# Fitting an antibody to phosphopantetheine adenylyltransferase

A surface that mixes serines, charged side chains, exposed backbone and aromatic rings asks two things of a binder: cover the greasy parts, and replace the hydrogen bonds that polar groups lose when water leaves. Here that surface belongs to phosphopantetheine adenylyltransferase from Lactobacillales, and the binder is an antibody Fv. Every structure and outcome below is a computational prediction, not a laboratory measurement.

Target: MTKKIGIFGGSFDPLTYGHLNLIERSSRLFDQVIVLIAVNTAKQAVFTLEERQQLIQEVTSHLDNVRIDTLTDGLIAHYYQSVQATSLIRGVRSGKDFEYEASIASVNQTQVDHLETVLLLADDKYRYISSSLIKEIAYFGGDVSQMVPENVARALQDKYQTSQNES

Starting design: VH: QVQLVQSGAEVKKPGASVKVSCKASGYTIIRYLIHWVRQAPGQGLEWMGYIDPESGFAKYAQNFQDRVTMTRDTSISTAYMELSRLRSDDTAVYYCARAGQDSDFGPFAYWGQGTTVTVSS VL: DIVMSQSPSSLSASVGDRVTITCKSSQSVLVTYKGINALAWYQQKPGKSPKLLIYWADKLQSGVPDRFSGSGSGTDFTLTISSLQPEDFATYYCQQYGLPSTFGQGTKLEIK

Backbone model:
């Protein structure tokens, strides 16, 4: 039997309950799930790569078939090959998300033949959540406790309190 | 360095739709929200909404909720704003904008050059 | 939505003058967690995009001359230009950048 290995990629800056929901559901569908932190760019994330890894590890530690990895450069399709993955896992909230993800899936298949993309429908209660909305709320001192795991909420509070004090 | 370059002027008839593009360079588009703001001739600035290019999540100002759609194509670092069922009072310059380092939500440190949309019979 | 009201709607002044422009919000723009007002000022010249001058009510944007300053809190805010230069004749807008974001109607500053 071929092991079913799913890759769930994102920046996770920060991780949300929407992300965690998809990770947990994926862990029940695949033999292994790799949570892949895609690192982009000269612009700094709110959280360092190490902070994001730690925060994700803490809230996925109850899942024995989930591991975390990073992609600092290169194509996700090549990473997919290198770990012998069987699916890329993406969440969709709407028909527009589906059209976008279908387009990205086609591009990925030009890089790796037979690369499979699995789309999971977002749970209704998490459809309103985005990392940008969470950063907005936290930056203006609002309560994000229903949108992110507790460790993430605390880490956001620490980051934005420190950022507000710098000139 | 950071630049937002918009599509060219449009002339439309009432009832039509317009889709304005905003190409980002000098940074990775998924790192920041793209806001849309319009300015009717001789008038002030009116915020229309934003899109998060990473997730595709969009938030619209209430006055535009039923007519505006914001989308993106991250493979070409471009955001889009589409306004449907155009009326003559939609004649305006449409800007895309991005916040500086302190916040995604404003204030807007970077602006596109603007796209003039004229709606006339 | 928070309504932003500017006054005056226009004014005439000479090079070297000190001018003030006021902005009132229909409710507080204070971010209570941080004690900071989410208020910005922009300059716009004809045919150009707005240029950010001031953020957090009183912080000067990088590259903006220090003759520009902002003050105020709660609902009442002021942009001050301490000694007008020829390049300062423009229209000025205030903005509250909580959600949803709203702008004042503008103040046109003209040469006397």

Numbering is sequential along each chain. Antibody residues are marked heavy or light, and unmarked residues belong to the target. Each mutant is built on the running best, initially the starting design.

## CDR-H1 and CDR-L1

We begin with heavy T28S/I30H plus light I36L. Heavy T28 rests against T41, heavy I30 grazes N40, and light I36 has no consistent partner. When these substitutions enter the running best, predicted binding declines. The mutant cannot be placed reliably, so contacts offer no explanation.

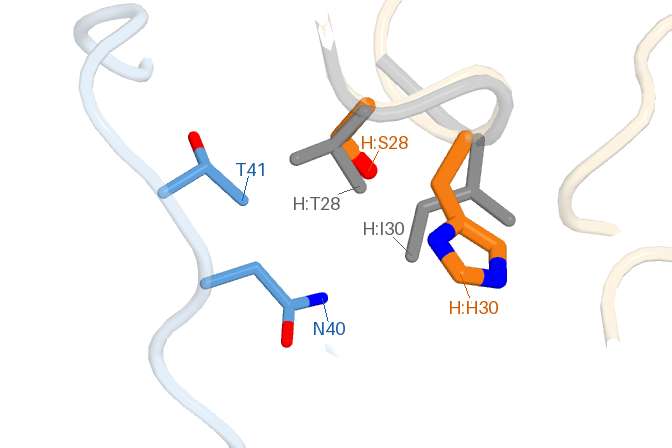
Heavy T28S/I30H near N40 and T41, overlaid on the earlier pose, with old side chains gray, new ones orange and target residues blue. Here and below, any dashes link polar atoms that lie close in one sampled model; the text goes by what most predictions agree on, which may be fewer bonds.

Heavy I30H/S103F plus light I36Y revisits two of those positions and adds heavy S103, which meets Y139 from CDR-H3. The predicted effect is to weaken binding. Again the pose is uncertain. Both mutants share heavy I30H, but neither isolates it.

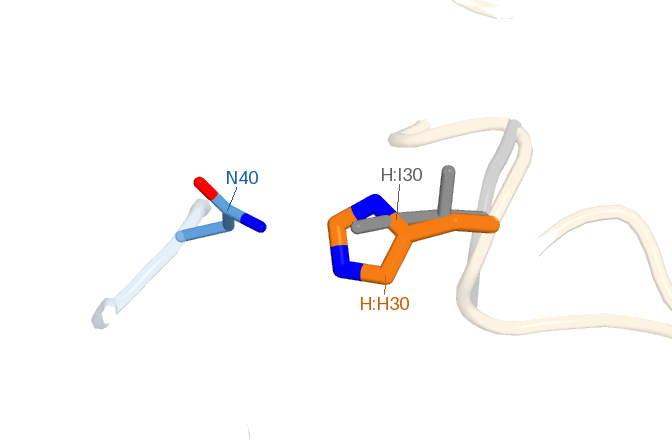
Heavy I30H beside N40, overlaid on the earlier pose.

Light Y33N replaces a CDR-L1 ring lying against G141 and Q161. When it is introduced, the modelled complex is much tighter, and this becomes the running best. The asparagine still touches G141 and hydrogen-bonds to the backbone of A138 and Y139. A small amide probably suits the exposed backbone at this helix end better than a bulky ring does.

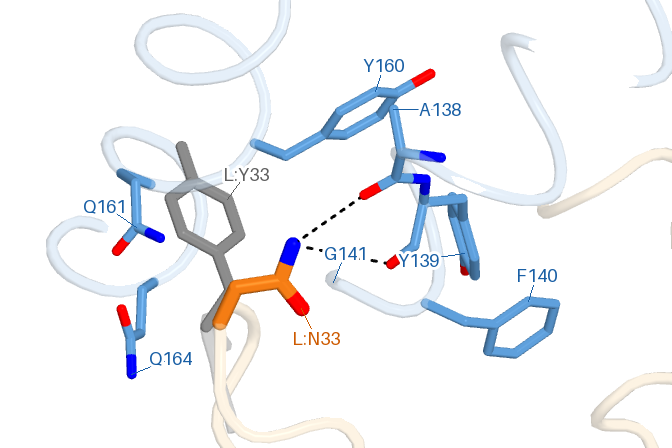
Light Y33N near A138, Y139, G141 and Q161, with the old binder overlaid on the new pose.

## Polar contacts across the interface

Next comes heavy S55E/Q101D plus light T32K. Heavy S55, in CDR-H2, bonds to R93 through its backbone, while heavy Q101 and light T32 only brush Q44 and Q164, respectively. Next to the running best, this variant is predicted to bind better, and all three substitutions carry forward.

Heavy E55 keeps the R93 bond and adds hydrogen bonds to the side chain and backbone of S131. The backbone of heavy D101 bonds to Q44, and light K32 finds no lasting partner. Glutamate's longer reach is a plausible contributor, though the credit cannot be divided.

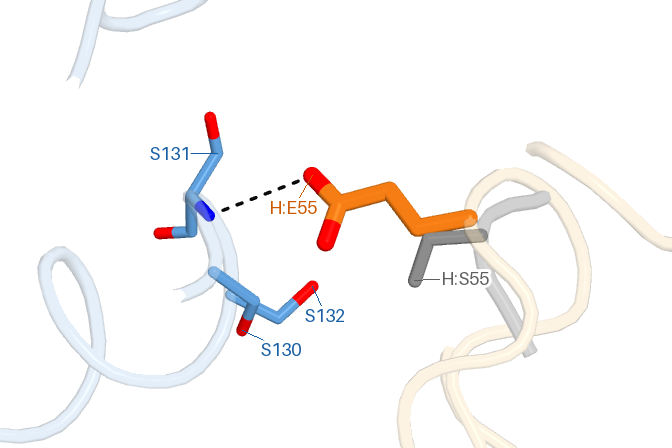
Heavy S55E beside S130, S131 and S132.

Heavy K59Y/D101N/D102R changes a lysine salt-bridged to E136, the aspartate bonded to Q44, and a second aspartate with no regular contact. The thing to know is that it greatly weakens the predicted interaction. Heavy Y59 leans on L133, heavy N101 and heavy R102 merely skim the target, and heavy Y50 loses its hold on E136. Leaving that glutamate short of partners may be part of the cost.

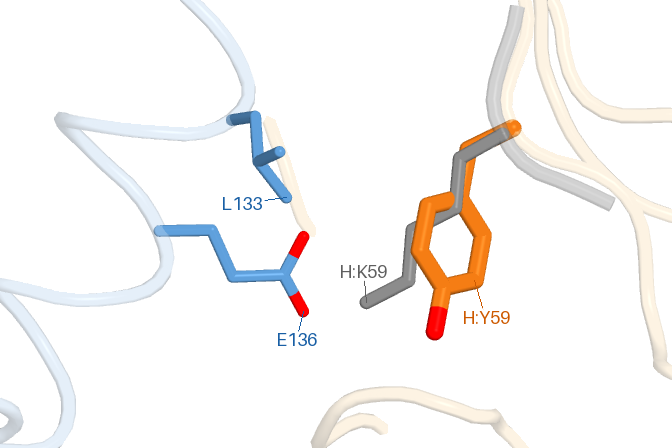
Heavy K59Y with L133 and E136.

Light N33T alters an asparagine that, in the current model, bonds to the Y160 backbone. When it enters the running best, predicted binding holds steady, so asparagine stays. Threonine bonds to the Y139 backbone and touches Y160, suggesting that another small polar group can do this job.

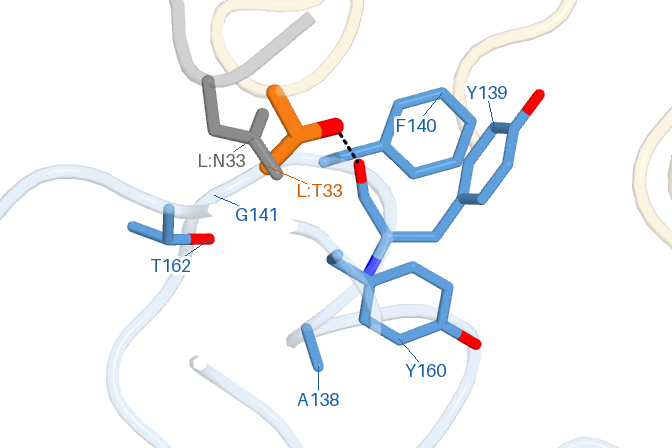
Light N33T near Y139, G141 and Y160.

Heavy R31W replaces a CDR-H1 arginine that lies against K43 and bonds to it through the antibody backbone. What this does to computed binding is leave it as is, and arginine is retained. Tryptophan keeps both contacts and spreads over S11, A38, V39 and N40. The contacts do not explain why that extra coverage brings no gain.

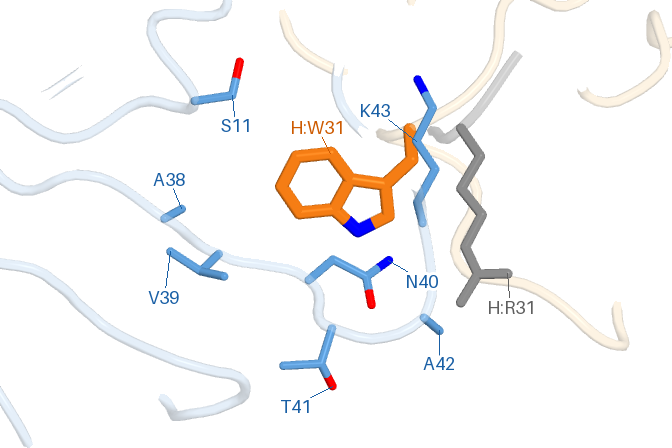
Heavy R31W with S11 and the stretch from A38 to K43.

## In and around CDR-H2

Heavy F57N swaps out a ring nestled against R93, Y128, S130 and L133. With it, the modelled complex is much weaker. Asparagine hydrogen-bonds to S130 and S132, but of the original packing only S130 remains. The new bonds apparently cannot repay the loss of a broad nonpolar surface.

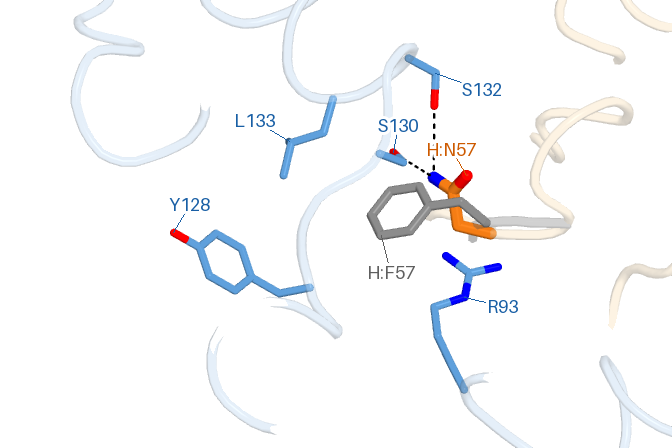
Heavy F57N among R93, Y128, S130, S132 and L133.

Heavy E55L plus light N33F/G98T changes the glutamate bonded to R93 and S131, the asparagine bonded to the Y160 backbone, and a CDR-L3 glycine at the edge of F140. Compared with the running best, this variant is predicted to bind far worse. No trustworthy pose emerges. Leucine and phenylalanine side chains cannot hydrogen-bond, which may matter, but no single substitution can be blamed.

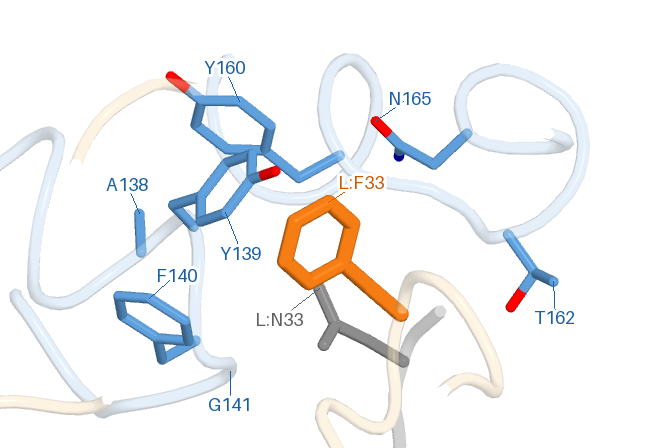
Light N33F near Y139, G141 and Y160, overlaid on the earlier pose.

Heavy Y50W enlarges a ring that touches E136 and hydrogen-bonds to it. The point to note is that it strengthens the predicted interaction, making this the running best. Tryptophan preserves both contacts and extends onto S132 and L133. The indole likely helps by covering more of the helix while still donating a hydrogen bond.

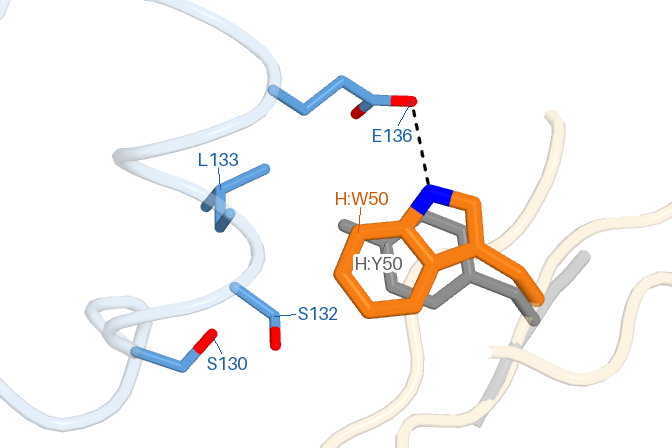
Heavy Y50W with S130, S132, L133 and E136.

Heavy D52Y replaces an aspartate that sits against S132 and hydrogen-bonds to it. When it is introduced, predicted binding declines sharply. Tyrosine still touches S132, but the bond is gone, as are CDR-H1 contacts with A42. The ring may be too large for this polar spot.

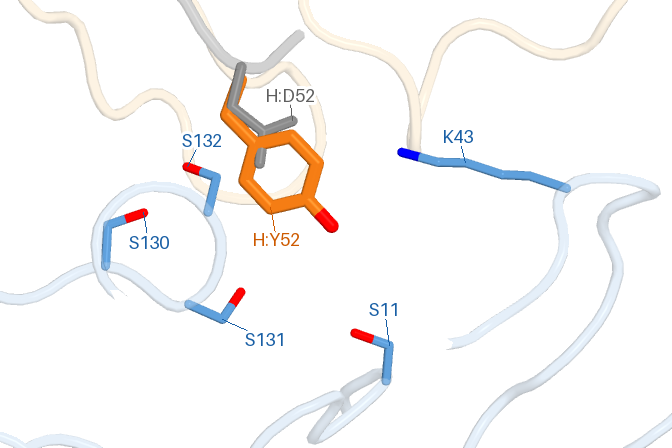
Heavy D52Y near S11, K43 and S130 through S132.

Heavy E54D shortens an acid that hydrogen-bonds to S11 and forms a salt bridge with K43. This leaves expected binding as it is, and glutamate stays. Aspartate only just reaches S11 and makes neither bond, so those interactions probably contribute little overall.

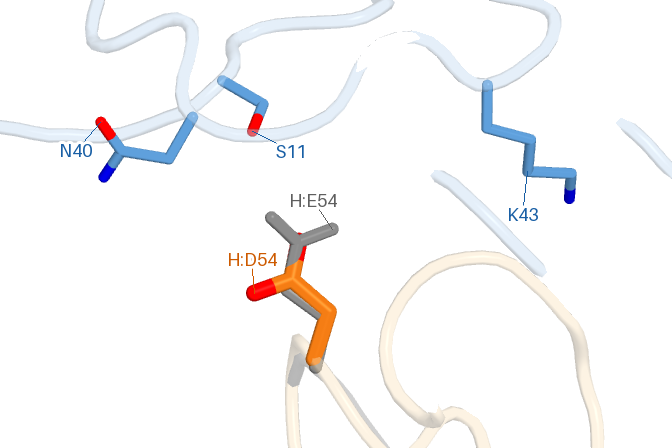
Heavy E54D with S11, N40 and K43.

Heavy D52N turns the acid bonded to S132 into an amide of similar size. With this substitution, the computed complex is weaker. Asparagine remains against S132 without the hydrogen bond. Since both replacements lose that bond, the carboxylate itself seems to matter, beyond any question of bulk.

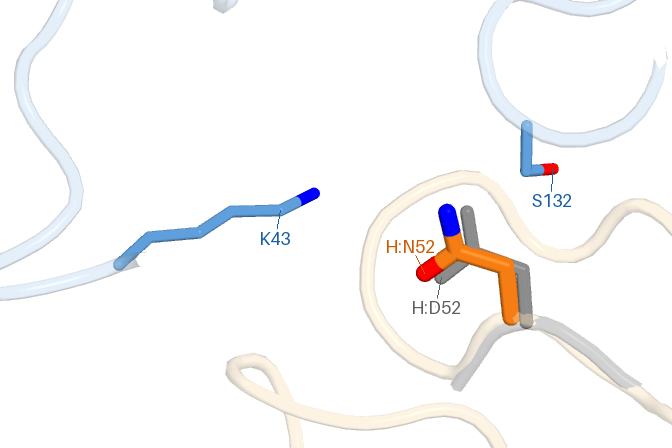
Heavy D52N beside K43 and S132.

## The aromatic patch and the rim

Heavy W50Y plus light N33T/G98Y changes the tryptophan on S132, L133 and E136, the asparagine now at G141 and the Y139 backbone, and the glycine grazing F140. Next to the running best, this variant is predicted to bind far worse.

Heavy Y50 keeps only the E136 hydrogen bond. Light T33 bonds to the Y139 backbone and touches Y139 and Y160, while light Y98 meets F140. Giving up the tryptophan probably costs something, given the earlier comparison, but the light chain's share is unresolved.

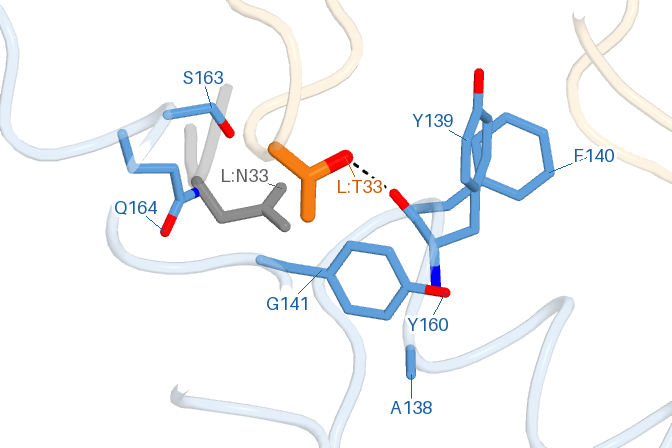
Light N33T near Y139, F140, G141 and Y160.

Heavy F105R replaces a CDR-H3 ring lying across K135, E136, Y139 and F140. The thing to know here is that it weakens the modelled interaction. Arginine keeps the other neighbors but loses Y139 and forms no salt bridge with E136. A flexible, charged chain is probably a poorer match for this aromatic patch.

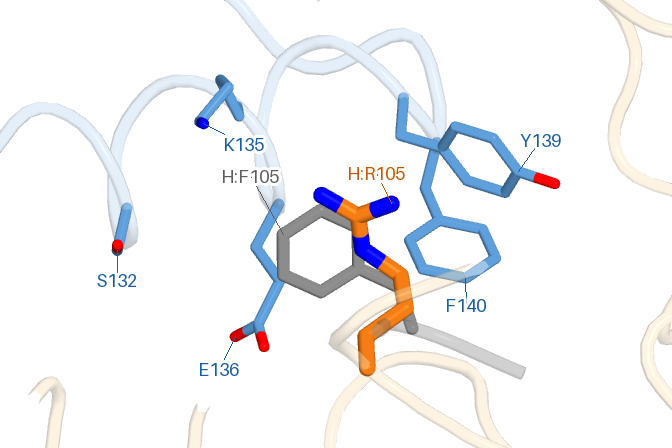
Heavy F105R among K135, E136, Y139 and F140.

Heavy R31K changes an arginine that now rests on A42 and K43 and bonds to the A42 backbone. When it enters the running best, predicted binding holds steady, and arginine stays. Lysine keeps the packing without the bond. Together with the tryptophan result, this suggests a tolerant position.

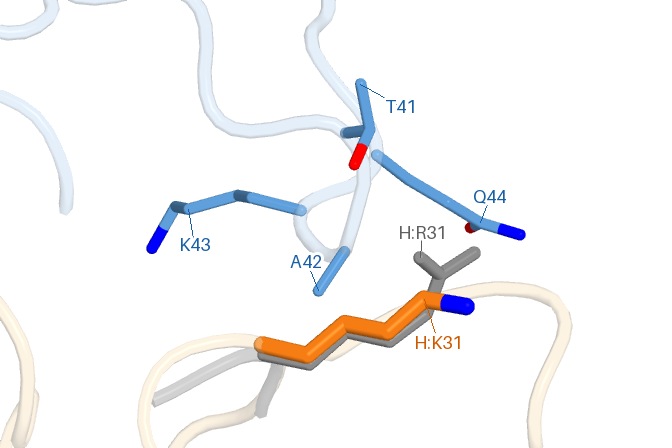
Heavy R31K along T41, A42, K43 and Q44.

Light G98I adds a branched side chain where glycine scarcely reaches F140. Its predicted effect is to leave binding unchanged, so glycine is kept. Isoleucine settles against F140, suggesting that there is room here but little reward for filling it.

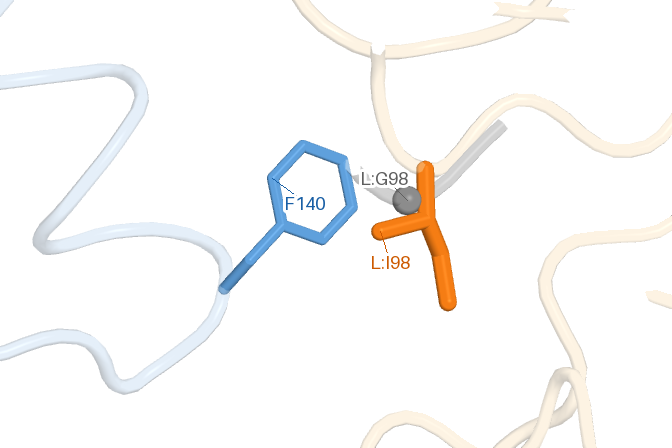
Light G98I beside F140.

## The whole interface

The overall best carries heavy Y50W/S55E/Q101D and light T32K/Y33N. It is predicted to bind far better than the starting design, and its interface is modelled with confidence.

Final design: VH: QVQLVQSGAEVKKPGASVKVSCKASGYTIIRYLIHWVRQAPGQGLEWMGWIDPEEGFAKYAQNFQDRVTMTRDTSISTAYMELSRLRSDDTAVYYCARAGDDSDFGPFAYWGQGTTVTVSS VL: DIVMSQSPSSLSASVGDRVTITCKSSQSVLVKNKGINALAWYQQKPGKSPKLLIYWADKLQSGVPDRFSGSGSGTDFTLTISSLQPEDFATYYCQQYGLPSTFGQGTKLEIK

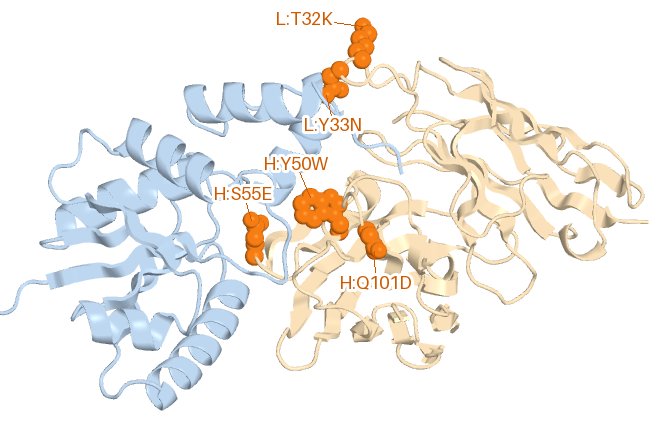
The final complex, with the target pale blue, the binder pale orange and side chains that differ from the start as orange spheres.

The predictions favor a binder that holds the helix from S131 to F140, and the loop before it, with aromatic rings and well-placed polar groups. The rings are tryptophan at heavy 50, over S132, L133 and E136, and phenylalanine at heavy 57 and heavy 105. The polar groups are aspartate at heavy 52, facing S132, and asparagine or threonine at light 33, facing exposed backbone. Glutamate at heavy 55 and lysine at heavy 59 also look useful, although their evidence comes only from combined substitutions.

Heavy 31, heavy 54 and light 98 accept the single substitutions tried without a predicted gain, even where contact increases. What the predictions disfavor is trading the heavy 57 or heavy 105 rings for polar side chains, removing the carboxylate at heavy 52, or placing a bulky aromatic at light 33.